Interviewer: How does a nanobody grip a site that mixes exposed proline and leucine with charged side chains and open backbone groups? The target is a hemoglobin-interacting domain-containing protein from Brevibacillus reuszeri, possibly just one domain of it.

The target sequence is MPAPDVTATATASRDVVFTFSTDAEGEAWRTNITGIYIDGNNRNYLPYFTINNAGTLATDGMGWSAGSTFTFIVKSNGYRDVVKTVTIPS

The starting nanobody is QVQLQESGGGLVQPGGSLRLSCAASGSISSILAMGWYRQAPGKQRELVAAITSGGDTDYADSVKGRFTISRDNAKNTVYLQMNSLKPEDTAVYYCTALDALYATRYWGQGTQVTVSS

Here is the predicted structure of the unmutated complex.
């Protein structure tokens, strides 16, 4: 299935935030998430993220490398992968 | 809602072992990952080990090769086997669960692990 519309940003504190809809489709997508990966890496970063019912999926204090660009892959069973490139502020 | 019940902490000598348990109860079908954070005095809380619902594991570098997280799905319980314990492992260990339906992270009350002669 197509994933819901997801946006990705980095915060000034160098966390990554995915934002998605809070309707029934967004709920179905988020409850089927199996992993969050960086392209070229098989490490599953999902445990470092927190979800909230305002429709965000975010790290808190992860400290992603300043100035780096990462391509994140969010996998959800039954959905196409969400692929978003994020540049971490310097 | 989800309730987390930790057990297994205590005092142990350097080189010893402990096994922590965390049983999850309540509305647990939407938990995506469970794991353990720890916080030592004067330090920030850090992820120690985690396991996703799909069985993927992750560990802090400082515990790799010494700690093993596992899950018993029939009991909805995760375990942290801590071997070769060092004084720097002394901390309060918190069980945590990432829930997608209620869109929150649950925390246990914590269990003290002390590694001292």
């Amino acid at each position: 299935m197509p994933a819901p519309d997801v946006t990705a940003t980095a915060t000034a504190s160098r966390d990554v935030v995915f934002t998605f809809s809070t309707d029934a489709e967004g709920e179905a997508w988020r409850t089927n998430i199996t992993g969050i990966y960086i392209d070229g890496n098989n490490r599953n970063y999902l445990p470092y993220f927190t979800i909230n019912n305002a429709g965000t999926l975010a790290t808190d204090g992860m400290g992603w490398s300043a100035g780096s660009t990462f391509t994140f892959i969010v996998k959800s069973n039954g959905y196409r992968d969400v692929v978003k490139t994020v540049t971490i502020p310097s | 809602q989800v309730q987390l019940q930790e057990s297994g902490g205590g005092l142990v000598q350097p080189g010893g072992s402990l096994r922590l348990s965390c049983a999850a109860s309540g509305s647990i079908s939407s938990i995506l990952a469970m794991g353990w954070y720890r916080q030592a005095p004067g330090k920030q809380r850090e992820l120690v080990a985690a396991i996703t619902s799909g069985g993927d594991t992750d560990y802090a570098d400082s515990v790799k090769g010494r700690f093993t997280i596992s899950r018993d799905n029939a009991k909805n319980t995760v375990y942290l086997q801590m071997n070769s314990l060092k004084p720097e492992d002394t901390a309060v260990y918190y069980c945590t669960a990432l829930d997608a339906l209620y869109a929150t992270r649950y925390w246990g009350q914590g269990t003290q692990v002390t590694v001292s002669s």

Designer: It has to cover the greasy parts while giving buried polar groups a partner. Every structure and outcome here is computed, and none comes from an assay. Numbering runs sequentially along each chain, without an antibody scheme.

In the starting model, the binder's A33, L47, A50 and T52 surround the target's P47. The binder's D56 and D58 make polar contacts with target Y37, R43, N44 and Y48, while CDR3 stretches from the helix carrying target R30 to the strand carrying I51.

Interviewer: The binder's A33, in CDR1, rests against target P47. What does A33V do?

Designer: It brings a large predicted loss, and the model cannot place the variant reliably on the target. Valine branches right beside the backbone, and I infer that the space next to the proline ring is too tight for it.

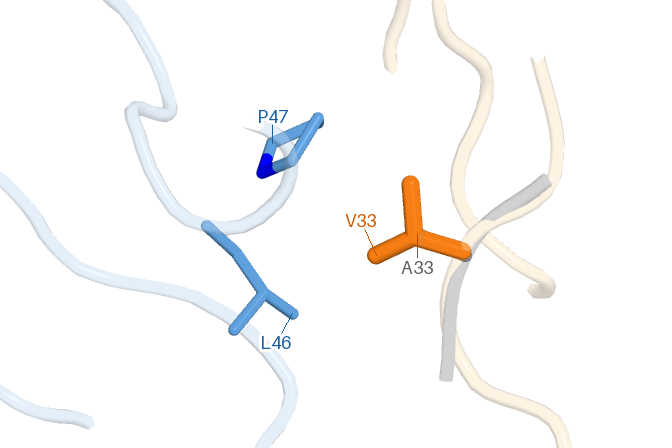
A33V laid onto the earlier pose near target L46 and P47, with the old side chain gray, the new one orange and target residues blue, as in all the close-ups. Only one of the repeated predictions is pictured each time, with dashes for its possible hydrogen bonds; the text follows the consensus of the predictions, so the two can differ.

Interviewer: In CDR3, A100 touches target T31 and hydrogen-bonds to R30 through its backbone. How about A100G?

Designer: That is a predicted gain, so it becomes the working design. The bond to R30 stays, although the T31 contact goes, as does the one between binder L47 and target P47. Glycine may let the loop settle against the helix with less strain.

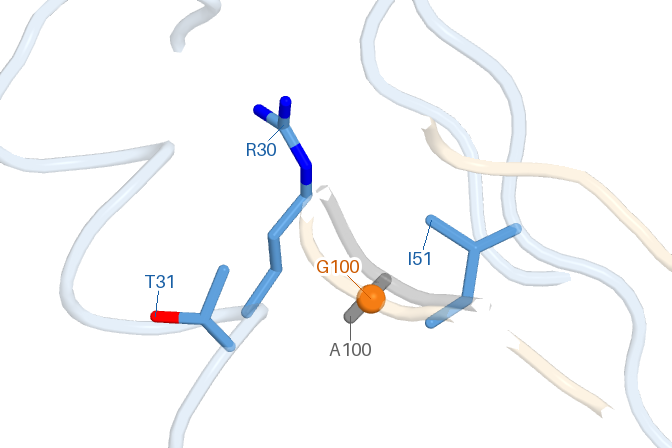
A100G with target R30, T31 and I51.

Interviewer: S29 in CDR1 has no lasting contact with the target. What comes of S29F?

Designer: It is predicted to diminish binding sharply, leaving no dependable binding arrangement. The contacts don't explain this, though a bulky ring might disturb the shape of CDR1.

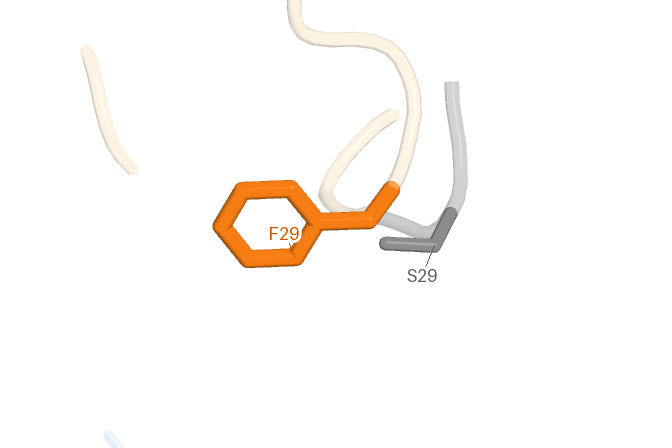
S29F, with no target residue near enough to be drawn.

Interviewer: T104 in CDR3 only grazes target I51 in the working design. And T104P?

Designer: A large predicted loss, with no trustworthy pose. In the starting model, the backbones of T104 and I51 share a hydrogen bond. Proline lacks an amide hydrogen and restricts the chain, so it probably suits this strand edge poorly.

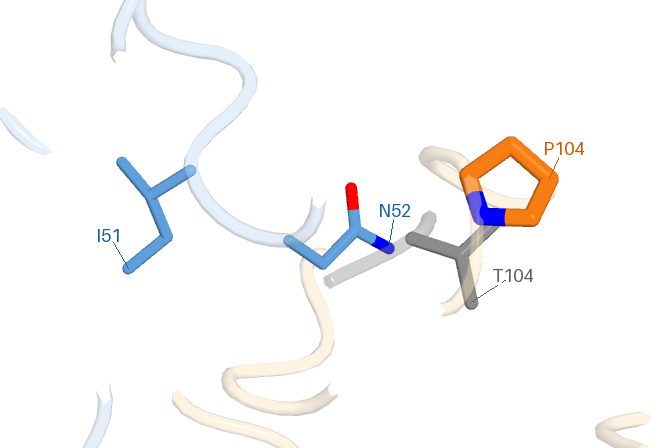
T104P with target I51 and N52.

Interviewer: Back at A33, which lies against target P47, what happens with A33G?

Designer: The result is a predicted loss. Position 33 lets go of the target, and a new contact between binder L32 and target T31 does not make up for it. Taken with valine, this suggests that one methyl group is about the right filling.

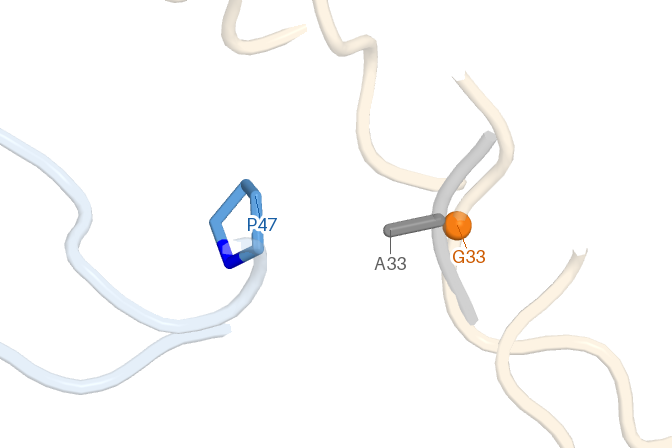
A33G with target P47.

Interviewer: A50 in CDR2 also sits against target P47. What about A50W?

Designer: That edit is predicted to diminish binding greatly. Tryptophan still meets P47, but the binder's T52 no longer does. The big ring probably displaces its neighbor from the proline.

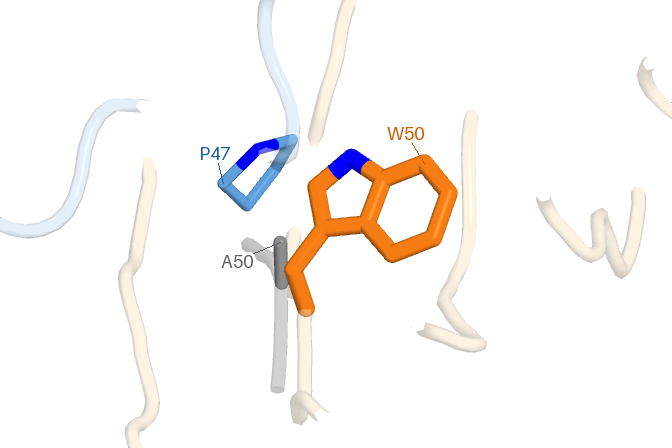
A50W with target P47.

Interviewer: L101 in CDR3 leans on target E27 and T31, with a backbone hydrogen bond to R30. How does L101W fare?

Designer: Predicted binding is essentially unchanged, so the working design keeps leucine. Tryptophan preserves all those contacts, and binder A103 picks up one with R30. There seems to be room along this helix, but no reward for filling it.

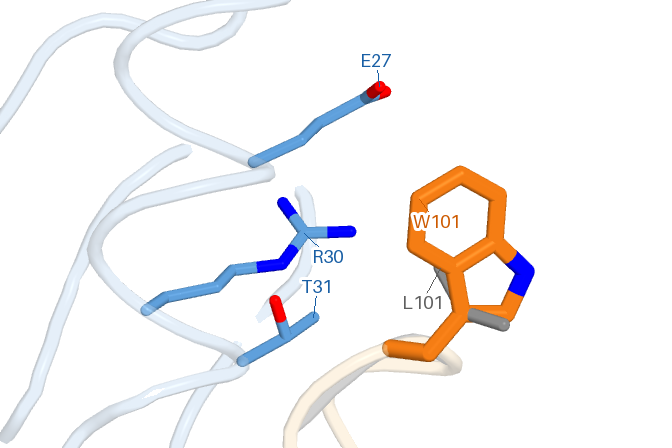
L101W with target E27, R30 and T31.

Interviewer: L32 in CDR1 brushes target R30, T31, I33, L46 and I51. What is the effect of L32I?

Designer: A large predicted loss, even though isoleucine settles against L46. The two residues have the same size and similar greasiness, so I suspect shape: a branch nearer the backbone may fit this hollow or the loop less well.

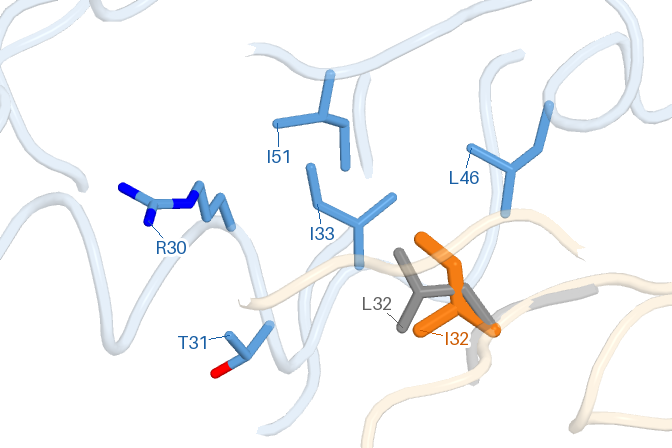
L32I with target R30, T31, I33, L46 and I51.

Interviewer: G100 now holds target R30 through a backbone hydrogen bond. What follows from G100S?

Designer: Serine is predicted to diminish binding severely, and no convincing complex forms in the model. Since alanine also does less well than glycine, the position appears to want either minimal volume or glycine's backbone freedom.

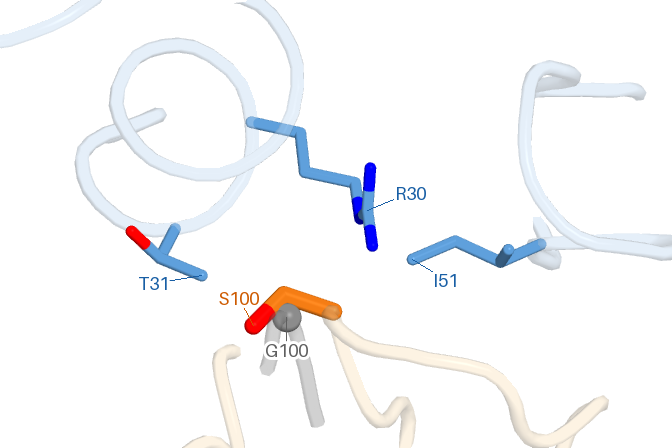
G100S with target R30, T31 and I51.

Interviewer: T52 in CDR2 presses on target P47. How does T52S compare?

Designer: It gives a large predicted loss. Serine leaves P47 and just skims target T34 and N44, while binder L32 gains contact with T31. The edit keeps the hydroxyl and removes a methyl, so that methyl likely matters for holding the proline.

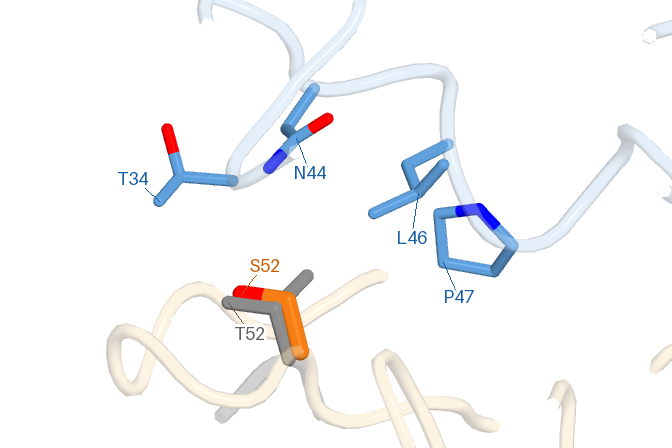
T52S with target T34, N44, L46 and P47.

Interviewer: A103 in CDR3 nestles against target I51, N52 and N53. What does A103K bring?

Designer: The predicted loss is large, and the variant finds no reliable position on the target. Lysine is long and charged, and it probably cannot fit where alanine lies so close to the target's strand.

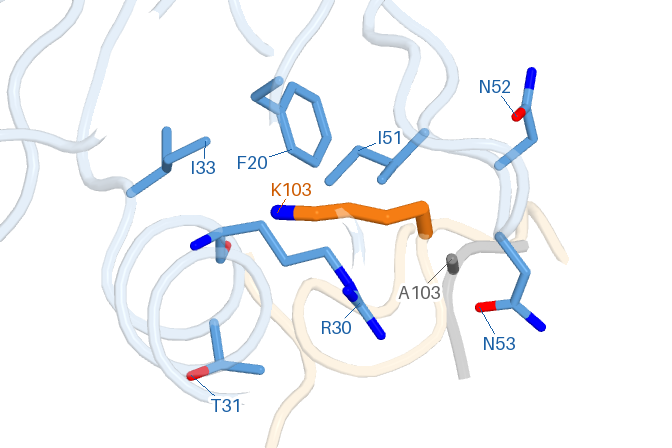
A103K laid onto the earlier pose, with target F20, R30, T31, I33, I51, N52 and N53.

Interviewer: Return to L101, with its contacts to target E27 and T31 and its backbone bond to R30. What about L101I?

Designer: It is predicted to diminish binding. The R30 bond and T31 contact survive, but E27 is no longer touched. Leucine and tryptophan both branch farther from the backbone, so isoleucine's early branch may be the difficulty.

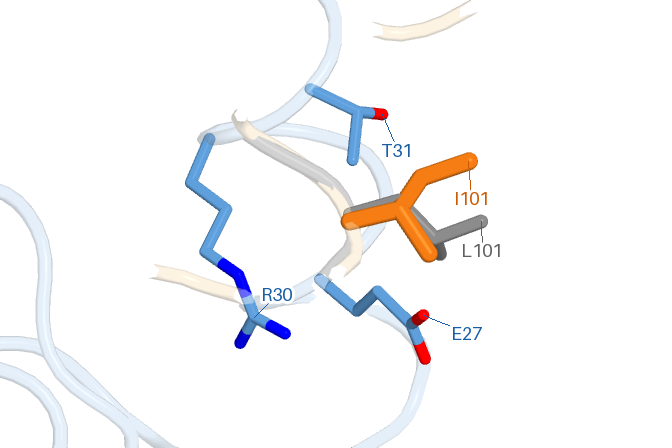
L101I with target E27, R30 and T31.

Interviewer: R105 in CDR3 hydrogen-bonds to the backbone of target P47 and F49. And R105N?

Designer: That comes out as a large predicted loss, without a credible pose. Arginine can offer several hydrogen-bond donors to backbone carbonyls at the end of a long arm. Asparagine is also a donor, but is presumably too short to reach them.

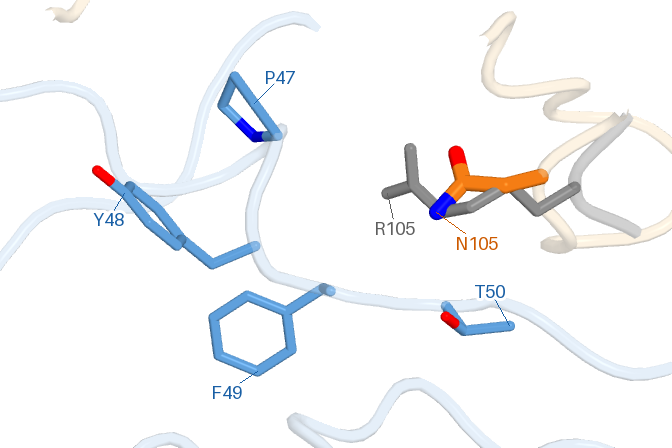
R105N laid onto the earlier pose, with target P47, Y48, F49 and T50.

Interviewer: D99 in CDR3 makes only glancing contact with target I51. What happens with D99V?

Designer: Valine is predicted to diminish binding heavily, and the model settles on no firm placement. So faint a contact hardly explains that. Aspartate may instead help hold CDR3 in shape.

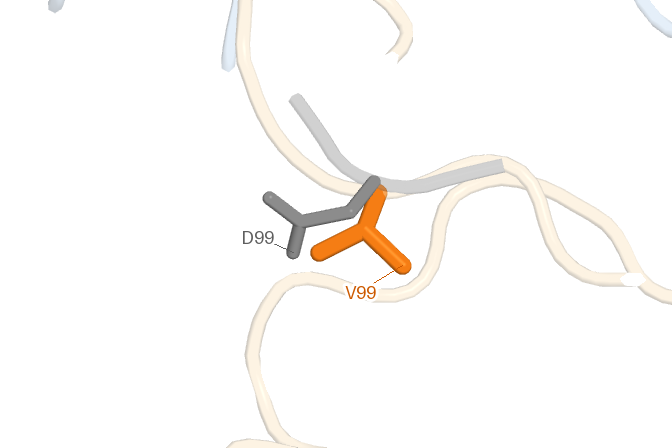
D99V laid onto the earlier pose, with no target residue near enough to be drawn.

Interviewer: S30 in CDR1 makes no consistent contact with the target. What does S30G do?

Designer: It is predicted to boost binding, and it joins A100G in the working design. Glycine makes no consistent contact either, so the interface offers no direct explanation. Perhaps it lets CDR1 adopt a more comfortable conformation.

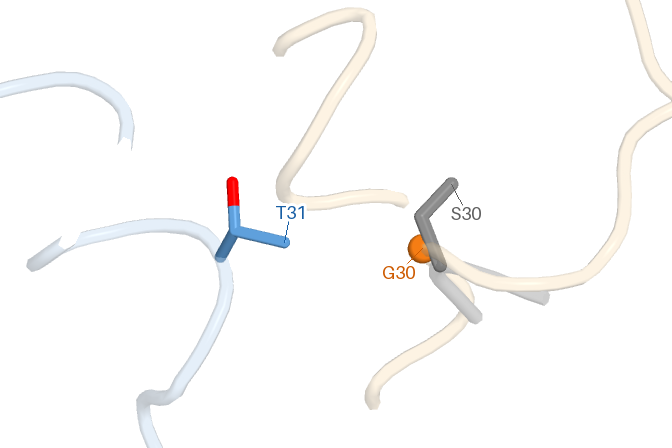
S30G with target T31.

Interviewer: D99 still just grazes target I51. How about D99E?

Designer: A predicted loss, with the same faint touch on I51. Keeping the charge is evidently not enough. Together with the valine result, this suggests that both the carboxylate and its distance from the backbone matter, possibly within the binder itself.

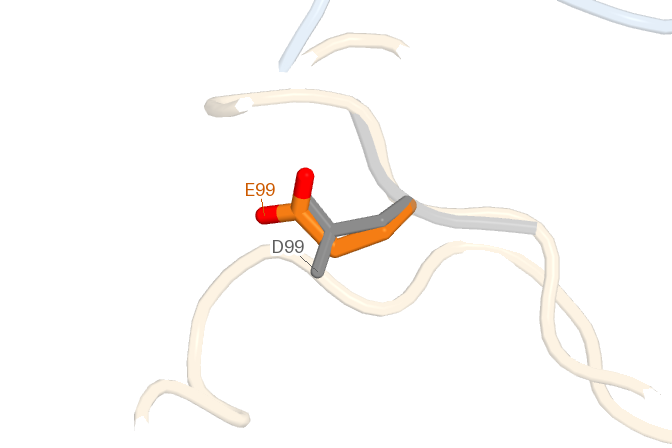
D99E, with no target residue near enough to be drawn.

Interviewer: At G100, whose backbone bonds to target R30, what comes of G100E?

Designer: It produces a large predicted loss and no dependable pose. A glutamate near an arginine might look like a salt bridge in waiting, but every side chain tried here trails glycine. Room or backbone geometry seems to outweigh charge pairing.

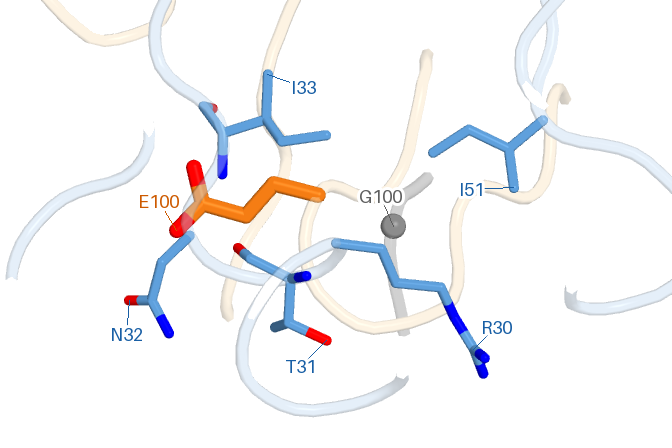
G100E laid onto the earlier pose, with target R30, T31, N32, I33 and I51.

Interviewer: L32 lightly touches target R30, T31, I33, L46 and I51. How does L32F fare?

Designer: Phenylalanine is predicted to diminish binding markedly, and the complex cannot be modelled with confidence. With isoleucine also losing, I infer that this hollow is particular about shape, accepting leucine better than an early branch or a rigid ring.

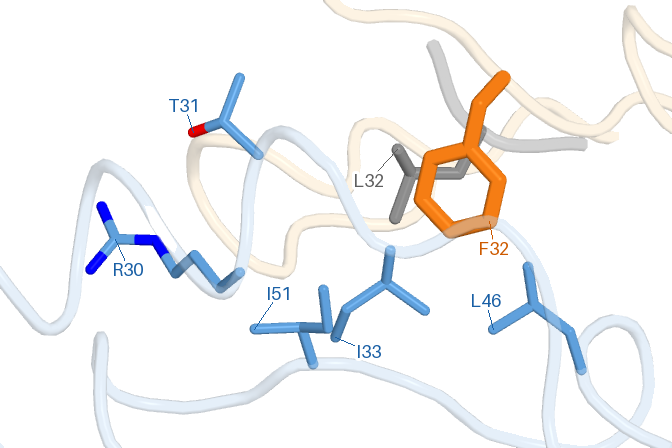
L32F laid onto the earlier pose, with target R30, T31, I33, L46 and I51.

Interviewer: Which design comes out best overall?

Designer: The one carrying S30G/A100G, a large predicted gain over the start, with a confidently modelled interface.

Its sequence is QVQLQESGGGLVQPGGSLRLSCAASGSISGILAMGWYRQAPGKQRELVAAITSGGDTDYADSVKGRFTISRDNAKNTVYLQMNSLKPEDTAVYYCTALDGLYATRYWGQGTQVTVSS

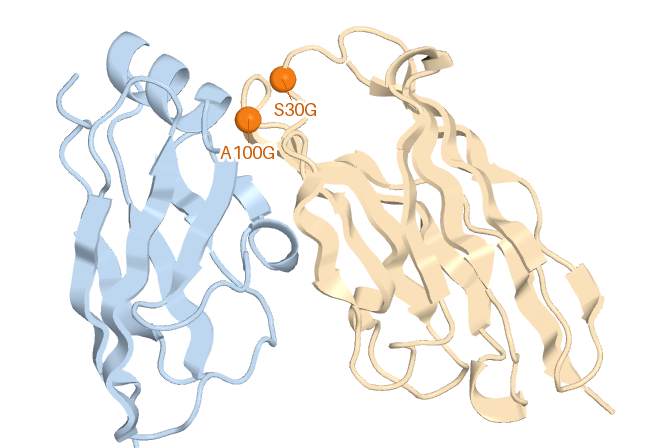
The whole final complex, with the target pale blue, the binder pale orange and the positions changed from the start as orange spheres.

Interviewer: So what does this target want from a binder?

Designer: The predictions favor a close fit around target P47, supplied by the binder's small A50 and methyl-bearing T52. Alanine is also preferred at 33, although its contact is not a steady feature of the final model. Nearby, binder L47 covers target Y48, and L98 covers L46 and T50.

On the polar side, binder D56 hydrogen-bonds to target Y37 and N44, while D58 forms a salt bridge with R43 and a hydrogen bond with Y48. No variant alters L47, D56, D58 or L98, so their roles rest on the modelled contacts alone.

In CDR3, the predictions favor glycine at 100 and leucine or tryptophan at 101, with both backbones bonding to target R30. They favor a small residue at 103 against R30 and I51, a backbone at 104 able to pair with I51, and arginine at 105 to reach T50 and the backbone of P47 and F49.

Positions with little direct contact count too, with S29, G30, L32 and D99 preferred over the alternatives tried. The edits to avoid are added bulk at 29, 33, 50, 100 or 103, proline at 104, and seemingly mild swaps that trim a methyl, move a branch or lengthen an acid.